The target is a lysozyme inhibitor LprI family protein from Sphingomonadaceae: MSRRAHVMLVVLVGTFVEPAMGGGVMSPYATERQLRQCLARPANASTAAQVECQAAAGKAYDRRMNLAYAALLRRLSGPAAEKLRVAQRAWLRFRNANSEAGRALFATRQGTIYSPIFAAGQIATVRDRAIVLETQLRILAVDD

The starting binder is a nanobody, numbered sequentially along its chain: EVQLVESGGGLVQAGGSLRLSCVASGIDFFGGPTAWYRQPPGNERDWVATISFFSPEEADSVKGRFTVSRDNAKNTLYLQMNSLEPEDTATYYCWDQGESIWGQGTLVTVSS

Predicted structure:
């Protein structure tokens, strides 16, 4: 009961249309291509430069996920939009718990290789979510 | 009840500084993407800064002047605004992705 009232209040207060971050749905491979190109540059051979390549991809997937989520909410009706909000909240809780568990695990290890492995896993989790949401957005566009 | 409450707005001279706060209640606010937006008088709401999973990101128009940060223990999102310009005059809103909610906003007025 009260959740519905709070959601409607939030919608009335906070449903300003956000500026578009670019045209429609992007190719799911563009960010990964840019990452591969960054990693392959001879100037980026060091571990520190490799981590920076990964961080840039992470930022891009983060932005893609947020844009796809917002776009889905704009296209969905009340009941379907609410199910998407529930799914995103559950995914956020999972991702955070998984990140904490991974951080705790790698804190038991010594060596420089574990930090890049942990970072890559964190990026992959967000990448996978972005691609799922973008796929859902493309599915909605099929019937246009 | 889930709420976001912004504070710290006010009147400031150009070149001045303000620090905005957004306190979340009813949730663990800071396990996901959180952001600051602003709505200048008579205009659409514009993105200002996000703190999310990998690193903070600020809009080009405020990069170098504004810094977003988060204190998970206090369930609080911050926006440090330095070198304020009259163009920064707006109502500033806090946003949380997990709950898809906005705060009620805090007004910042920058006088020349």
């Amino acid at each position: 009961m009260s959740r519905r009232a709070h959601v409607m209040l939030v919608v009335l207060v906070g449903t300003f249309v956000e500026p578009a971050m670019g045209g429609g749905v992007m190719s799911p491979y563009a960010t990964e291509r840019q990452l591969r190109q960054c990693l392959a540059r001879p100037a980026n051979a060091s571990t520190a430069a490799q981590v920076e390549c990964q961080a840039a991809a992470g930022k891009a997937y983060d932005r893609r996920m947020n844009l796809a989520y917002a776009a889905l909410l704009r296209r969905l009706s009340g009941p379907a939009a609410e199910k998407l909000r529930v799914a995103q909240r559950a995914w956020l809780r999972f991702r955070n718990a998984n990140s904490e568990a991974g951080r705790a695990l790698f804190a038991t290890r010594q060596g420089t290789i574990y930090s890049p492995i942990f970072a890559a896993g964190q990026i992959a989790t967000v990448r996978d979510r972005a691609i799922v949401l973008e796929t859902q957005l493309r599915i909605l566009a099929v019937d246009d | 009840e889930v709420q976001l409450v912004e504070s710290g707005g006010g009147l400031v001279q150009a070149g001045g500084s303000l620090r905005l706060s957004c306190v979340a209640s009813g949730i663990d606010f800071f396990g996901g993407p959180t952001a600051w937006y602003r709505q200048p008088p008579g205009n659409e709401r514009d993105w200002v800064a996000t703190i999310s999973f990998f690193s903070p990101e600020e809009a080009d128009s405020v990069k170098g002047r504004f810094t977003v940060s988060r204190d998970n223990a206090k369930n609080t999102l911050y926006l440090q605004m330095n070198s304020l310009e009259p163009e920064d005059t707006a109502t500033y809103y806090c946003w949380d992705q997990g709950e898809s909610i906005w705060g009620q906003g805090t007004l910042v007025t920058v006088s020349s």

The site is a helical surface. Target residues M65, W91, L92 and V126 form a hydrophobic patch, with acidic D62, polar N66 and Q88, and basic K59, R63 and R89 nearby. The binder sets F53 and F54 of CDR2 against the patch and D62, while CDR3 reaches toward target Y69 and R89. All structures and binding effects here are computed predictions, however plausible, and none is measured.

We begin with S55A/S100K. Binder S55, in CDR2, grazes target K59, and S100, in CDR3, grazes target Y69, L73 and R85. The variant is predicted to engage the target far less strongly than the running best, here the starting binder. No reliable pose emerges. A lysine beside R85 may be repelled, though the alanine could also contribute.

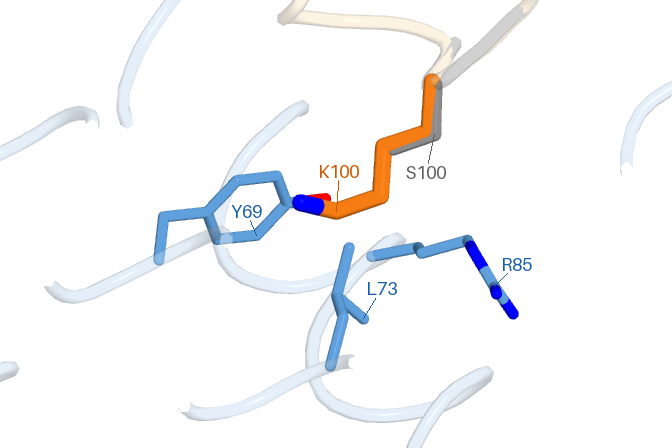
S100K overlaid on the earlier pose near target Y69, L73 and R85, with the old side chain gray, the new one orange and target residues blue. Throughout, dashed lines are the polar contacts of just the one model drawn; the text goes by what most predictions agree on, which may be fewer bonds.

In G32D/F53R, binder G32 of CDR1 brushes target L92 and N96, while F53 packs against M65, W91, L92, R95 and V126 and hydrogen-bonds through its backbone to D62. Compared with the running best, this design shows a large loss of predicted affinity. Its placement is uncertain, plausibly because both substitutions bring charge to a greasy surface.

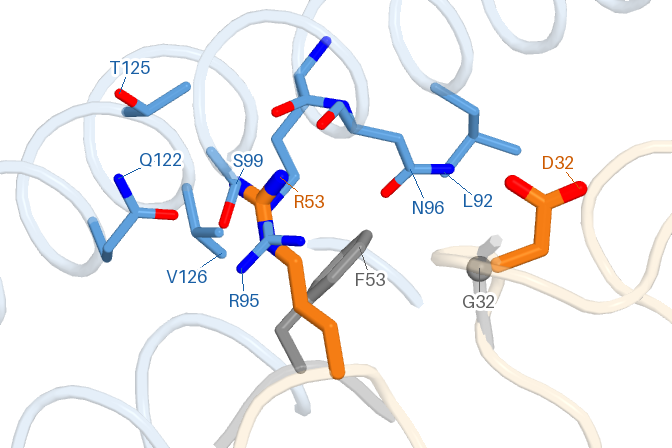
G32D/F53R overlaid on the earlier pose near target L92, R95, N96 and V126.

F30E/G31S alters CDR1, where F30 has no steady target contact and the G31 backbone hydrogen-bonds to target N96. In the model, this variant seems to bind more strongly than the running best. E30 makes no steady contact either, and S31 keeps the bond. The pose shifts, adding packing of binder P33 on target L92 and binder Q97 on target Q88, so the benefit may be indirect. Both substitutions carry forward.

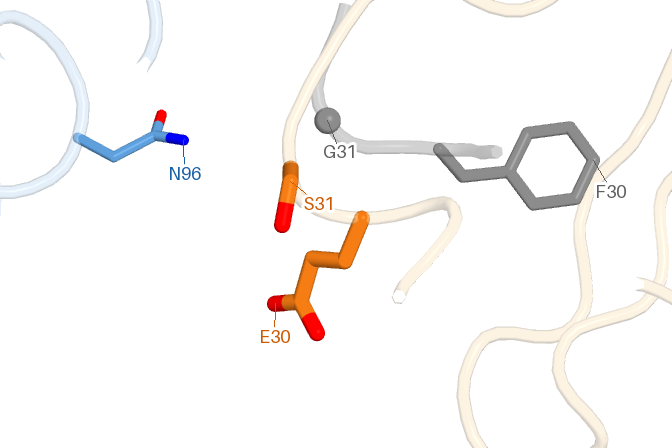
F30E/G31S with target N96.

S52G/S100E replaces two serines: binder S52 now hydrogen-bonds to target D62 and N66, and S100 rests against target R85. The pair is expected to lower affinity sharply, and no dependable pose is found. Glycine removes the hydroxyl and may loosen CDR2, which could outweigh any attraction between the glutamate and R85.

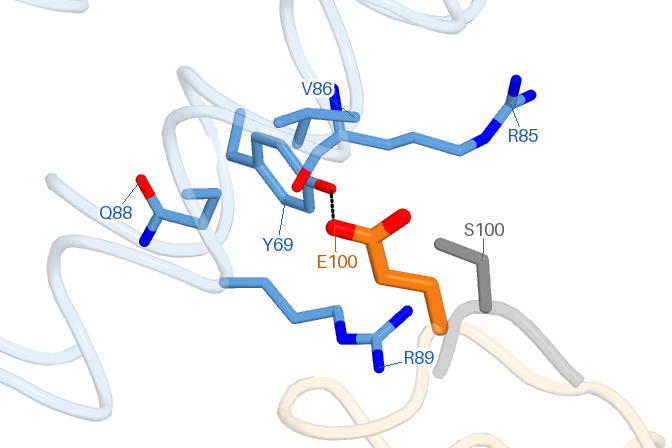
S100E near target Y69, R85 and R89.

S31V/S100F changes the binder residue whose backbone bonds to target N96 and the one lying against target R85. Predicted affinity falls steeply relative to the running best, and the complex is poorly defined. Branched valine may strain CDR1, or position 100 may have little room for anything larger than serine.

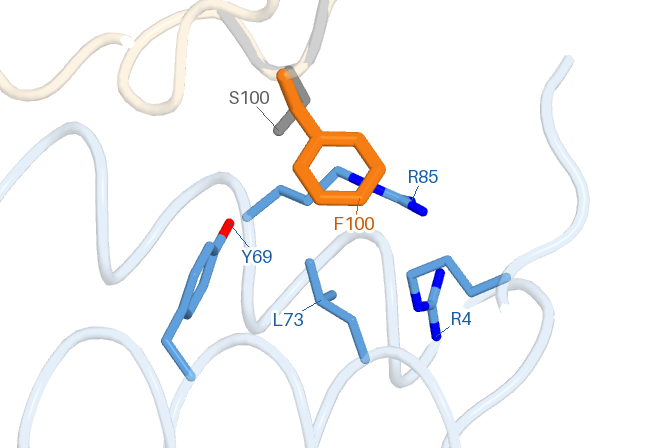
S100F overlaid on the earlier pose near target Y69, L73 and R85.

Next comes F53Y/P56I in CDR2. Binder F53 now packs against target D62, M65, W91, L92 and R95, while P56 only skims K59. The pair is a large computed loss for binding, with no trustworthy pose. Tyrosine's hydroxyl may fit the patch badly, and losing proline may relax the loop.

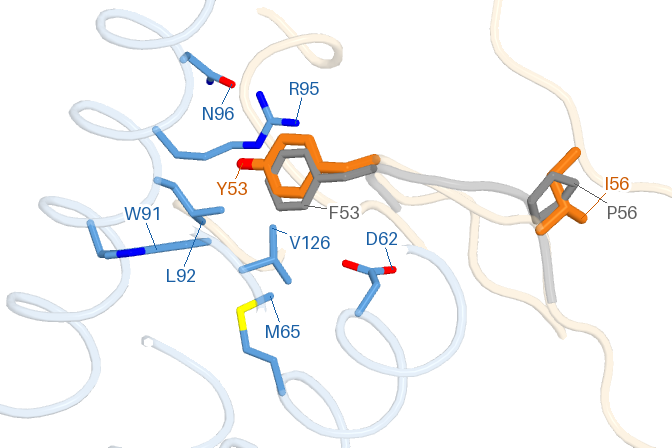
F53Y/P56I among target D62, M65, W91, L92 and R95.

In S55W/E57I, binder S55 lightly touches target K59 and D62, and E57 forms salt bridges with K59 and R63. This variant is modelled to engage the target much more weakly than the running best and finds no clear placement. Isoleucine cannot pair with those positive charges, and tryptophan may crowd the loop.

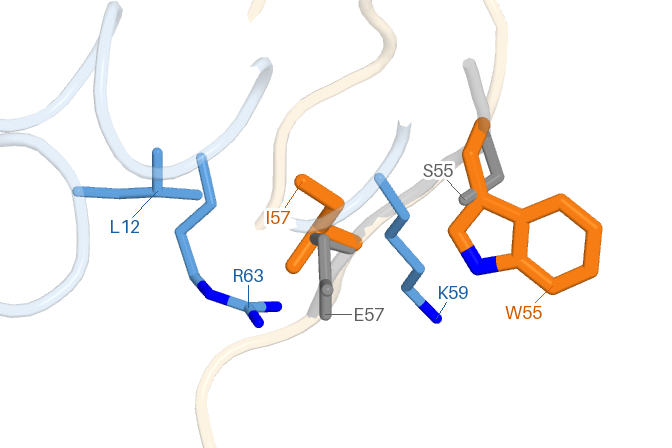
S55W/E57I overlaid on the earlier pose near target K59 and R63.

F53A/P56E changes the binder's ring on the hydrophobic patch and its proline beside target K59. Against the running best, it shows a severe loss of predicted affinity, and the pose is unresolved. Alanine probably leaves a gap that a glutamate near K59 cannot make up for.

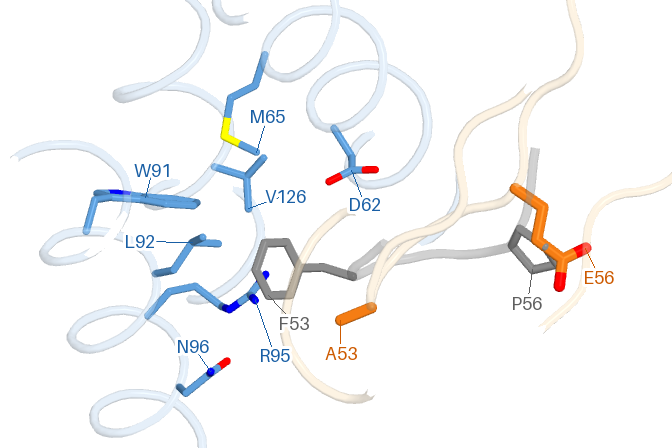
F53A/P56E with target D62, M65, W91, L92 and R95.

F53Y/Q97E pairs a substitution on that patch with one in CDR3, where binder Q97 hydrogen-bonds to target N66 and Q88 and packs against Y69 and Q88. The variant seems, by prediction, to bind far less strongly than the running best, with no convincing pose. Tyrosine is again suspect, but glutamate also lacks glutamine's side-chain hydrogen-bond donor.

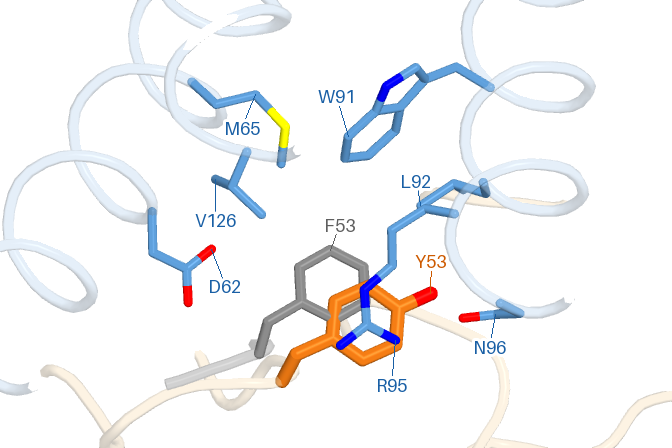
F53Y overlaid on the earlier pose near target M65, W91, L92 and R95.

In P33N/W95R, binder P33 packs against target N66 and L92, and binder W95, in CDR3, against target Y69. These substitutions are expected to lower affinity greatly, and the model cannot place the binder reliably. Both trade a ring for a flexible polar side chain, probably weakening the packing.

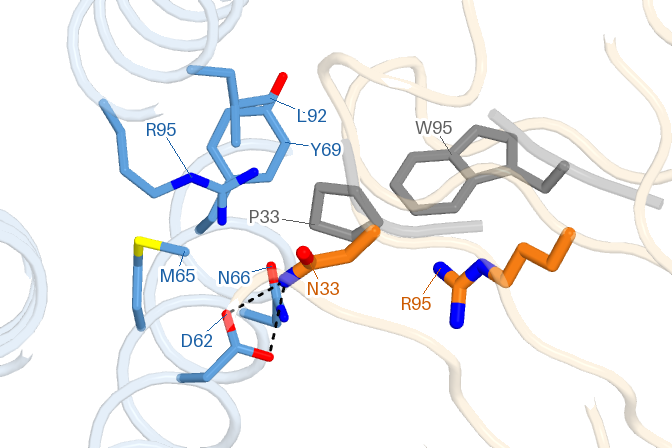
P33N/W95R near target N66, Y69 and L92.

F54R/G98R introduces two arginines. Binder F54 lies against target G58, D62, Q122, I123 and V126, its backbone bonded to D62, while G98 grazes R89 and L92. Computed affinity drops far below that of the running best, and no firm pose remains. R54 likely suits the target's I123 and V126 poorly, and R98 may repel its R89.

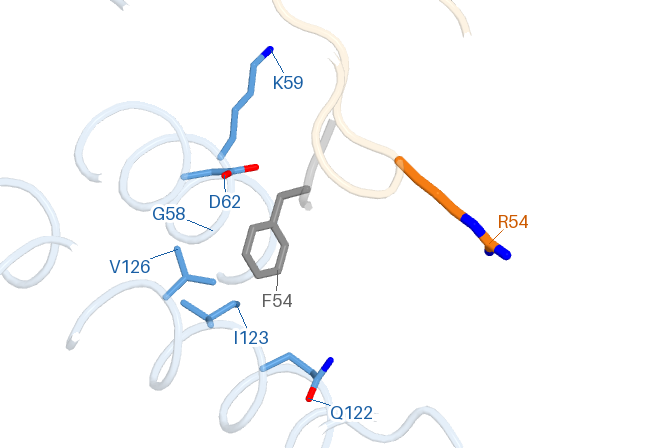
F54R overlaid on the earlier pose near target D62, Q122, I123 and V126.

G32S/P33S returns to CDR1, where G32 just reaches target L92 and P33 sits against N66 and L92. The pair is a heavy predicted loss for binding and leaves the pose in doubt. As with P33N, losing proline's packing and rigidity is a plausible cause.

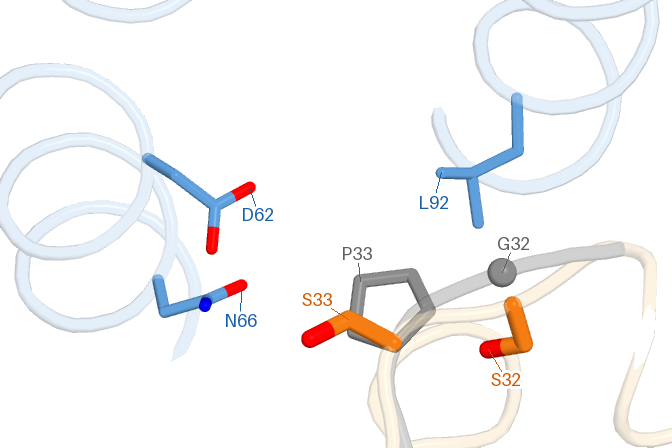
G32S/P33S near target D62, N66 and L92.

In G98S/E99D, binder G98 brushes target R89 and L92, and E99 forms a salt bridge with R89. The variant is predicted to engage the target less strongly than the running best. S98 and D99 keep those contacts, but the pose shifts: binder F54 gains packing on target K59, and F53 loses it on target D62. The shorter acid may pull the binder out of position, though the contacts do not settle this.

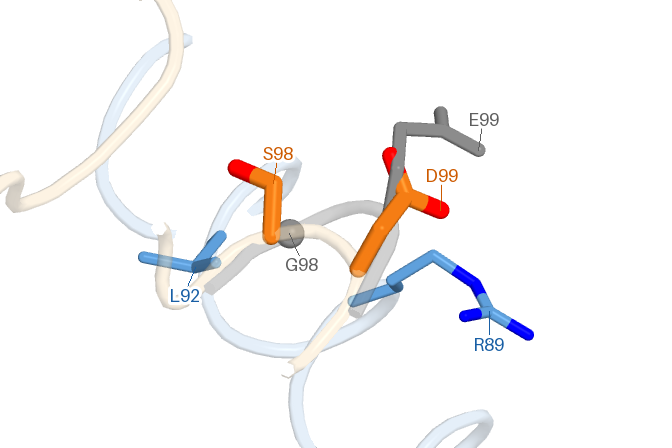
G98S/E99D with target R89 and L92.

F53I/Q97E revisits the binder's ring on the patch and the glutamine bonded to target N66 and Q88. Compared with the running best, it shows a loss of modelled affinity. I53 keeps the backbone bond and most of the packing, trading target M65 for V126, while E97 loses its hydrogen bonds and rests on target A70. The pose shifts, and binder S31, P33 and S100 let go of target N96, L92 and R85, respectively. Since Q97E fared worse alongside F53Y, the patch appears to accept isoleucine more readily than tyrosine.

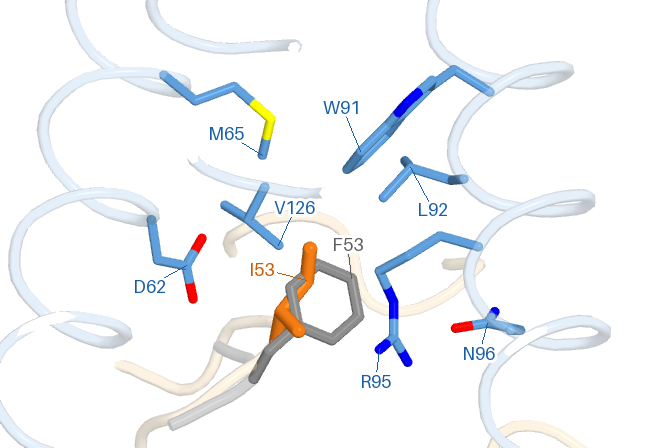
F53I among target D62, M65, W91, L92 and V126.

G32S/E57D changes the binder glycine grazing target L92 and the glutamate paired with target K59 and R63. This variant seems to bind more strongly than the running best in the prediction. S32 still only grazes L92, while D57 packs on K59 and keeps just the salt bridge to R63. The backbones of binder P56 and E58 gain hydrogen bonds to target K59 and R63, respectively, although binder K63 now sits near the like charge of K59. The shorter acid may draw CDR2 closer. Both substitutions carry forward, and tolerance of S32 here points to P33S as the earlier problem.

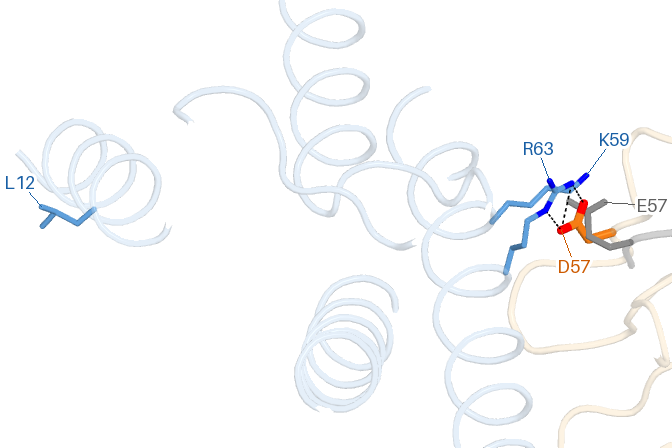
E57D with target K59 and R63.

In S31G/F53A, the binder's S31 backbone bonds to target N96, and F53 covers the patch. The pair is expected to lower affinity considerably. G31 keeps its bond and adds one to target R95, but A53 makes only slight contact with R95. Binder P33 and S52 lose their contacts with target N66, and F54 loses its backbone bond to target D62. The ring at 53 probably seats its neighbors too.

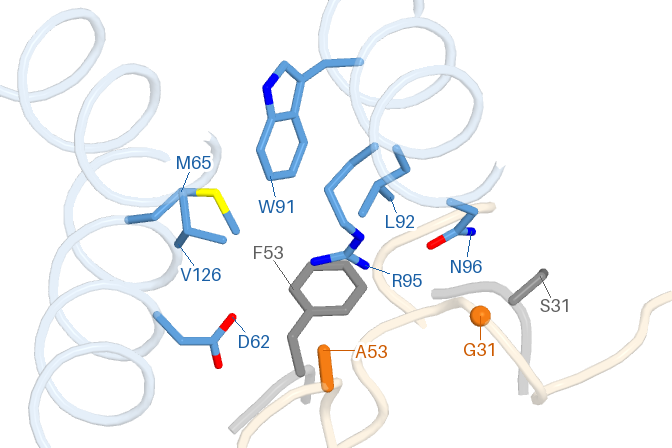
S31G/F53A with target W91, L92, R95 and N96.

D28V/S31G combines the same return to glycine, at the backbone bond to target N96, with a change at CDR1's D28, which has no steady target contact. Predicted affinity rises relative to the running best, and both substitutions are kept. G31 holds the bond and V28 makes no steady contact, so the contacts leave the gain unexplained. The result does suggest that F53A drove the previous loss.

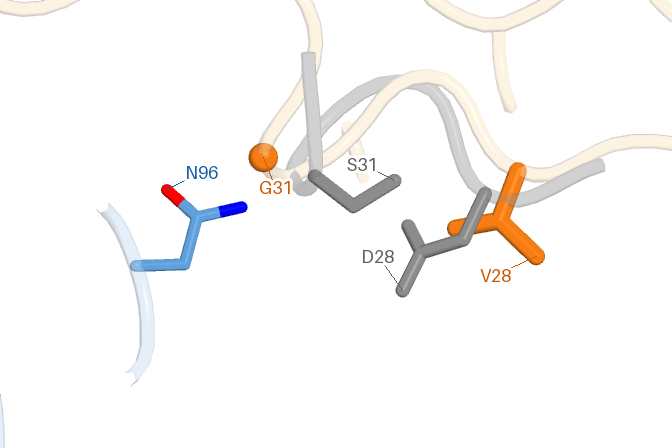
D28V/S31G with target N96.

This design is the best overall. It carries D28V/F30E/G32S/E57D relative to the start, and is predicted to bind far more strongly, with a confidently modelled interface: EVQLVESGGGLVQAGGSLRLSCVASGIVFEGSPTAWYRQPPGNERDWVATISFFSPDEADSVKGRFTVSRDNAKNTLYLQMNSLEPEDTATYYCWDQGESIWGQGTLVTVSS

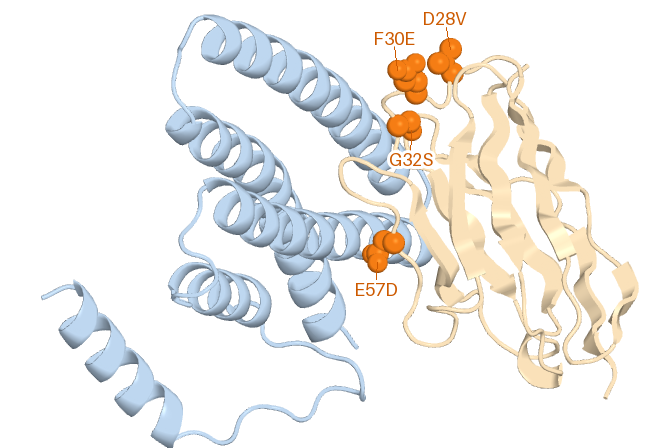
The final complex, with the target pale blue, the binder pale orange and side chains that differ from the start as orange spheres.

For this target, the predictions favor phenylalanines at binder 53 and 54, covering the surface from target W91 and L92 to I123 and V126, with their backbones bonded to D62. Around them, they favor serine at binder 52 and glutamine at 97 for hydrogen bonds, and proline at 33 and tryptophan at 95 for packing. Acids suit the basic edges: aspartate at binder 57 for target R63, and glutamate at 99 for target R89. Binder 31, 98 and 100 fare best when small.

The predictions argue against shrinking F53, adding charge or a hydroxyl on the hydrophobic patch, and placing positive side chains beside target R85 or R89. Because every substitution was tested with a partner, these preferences remain inferences.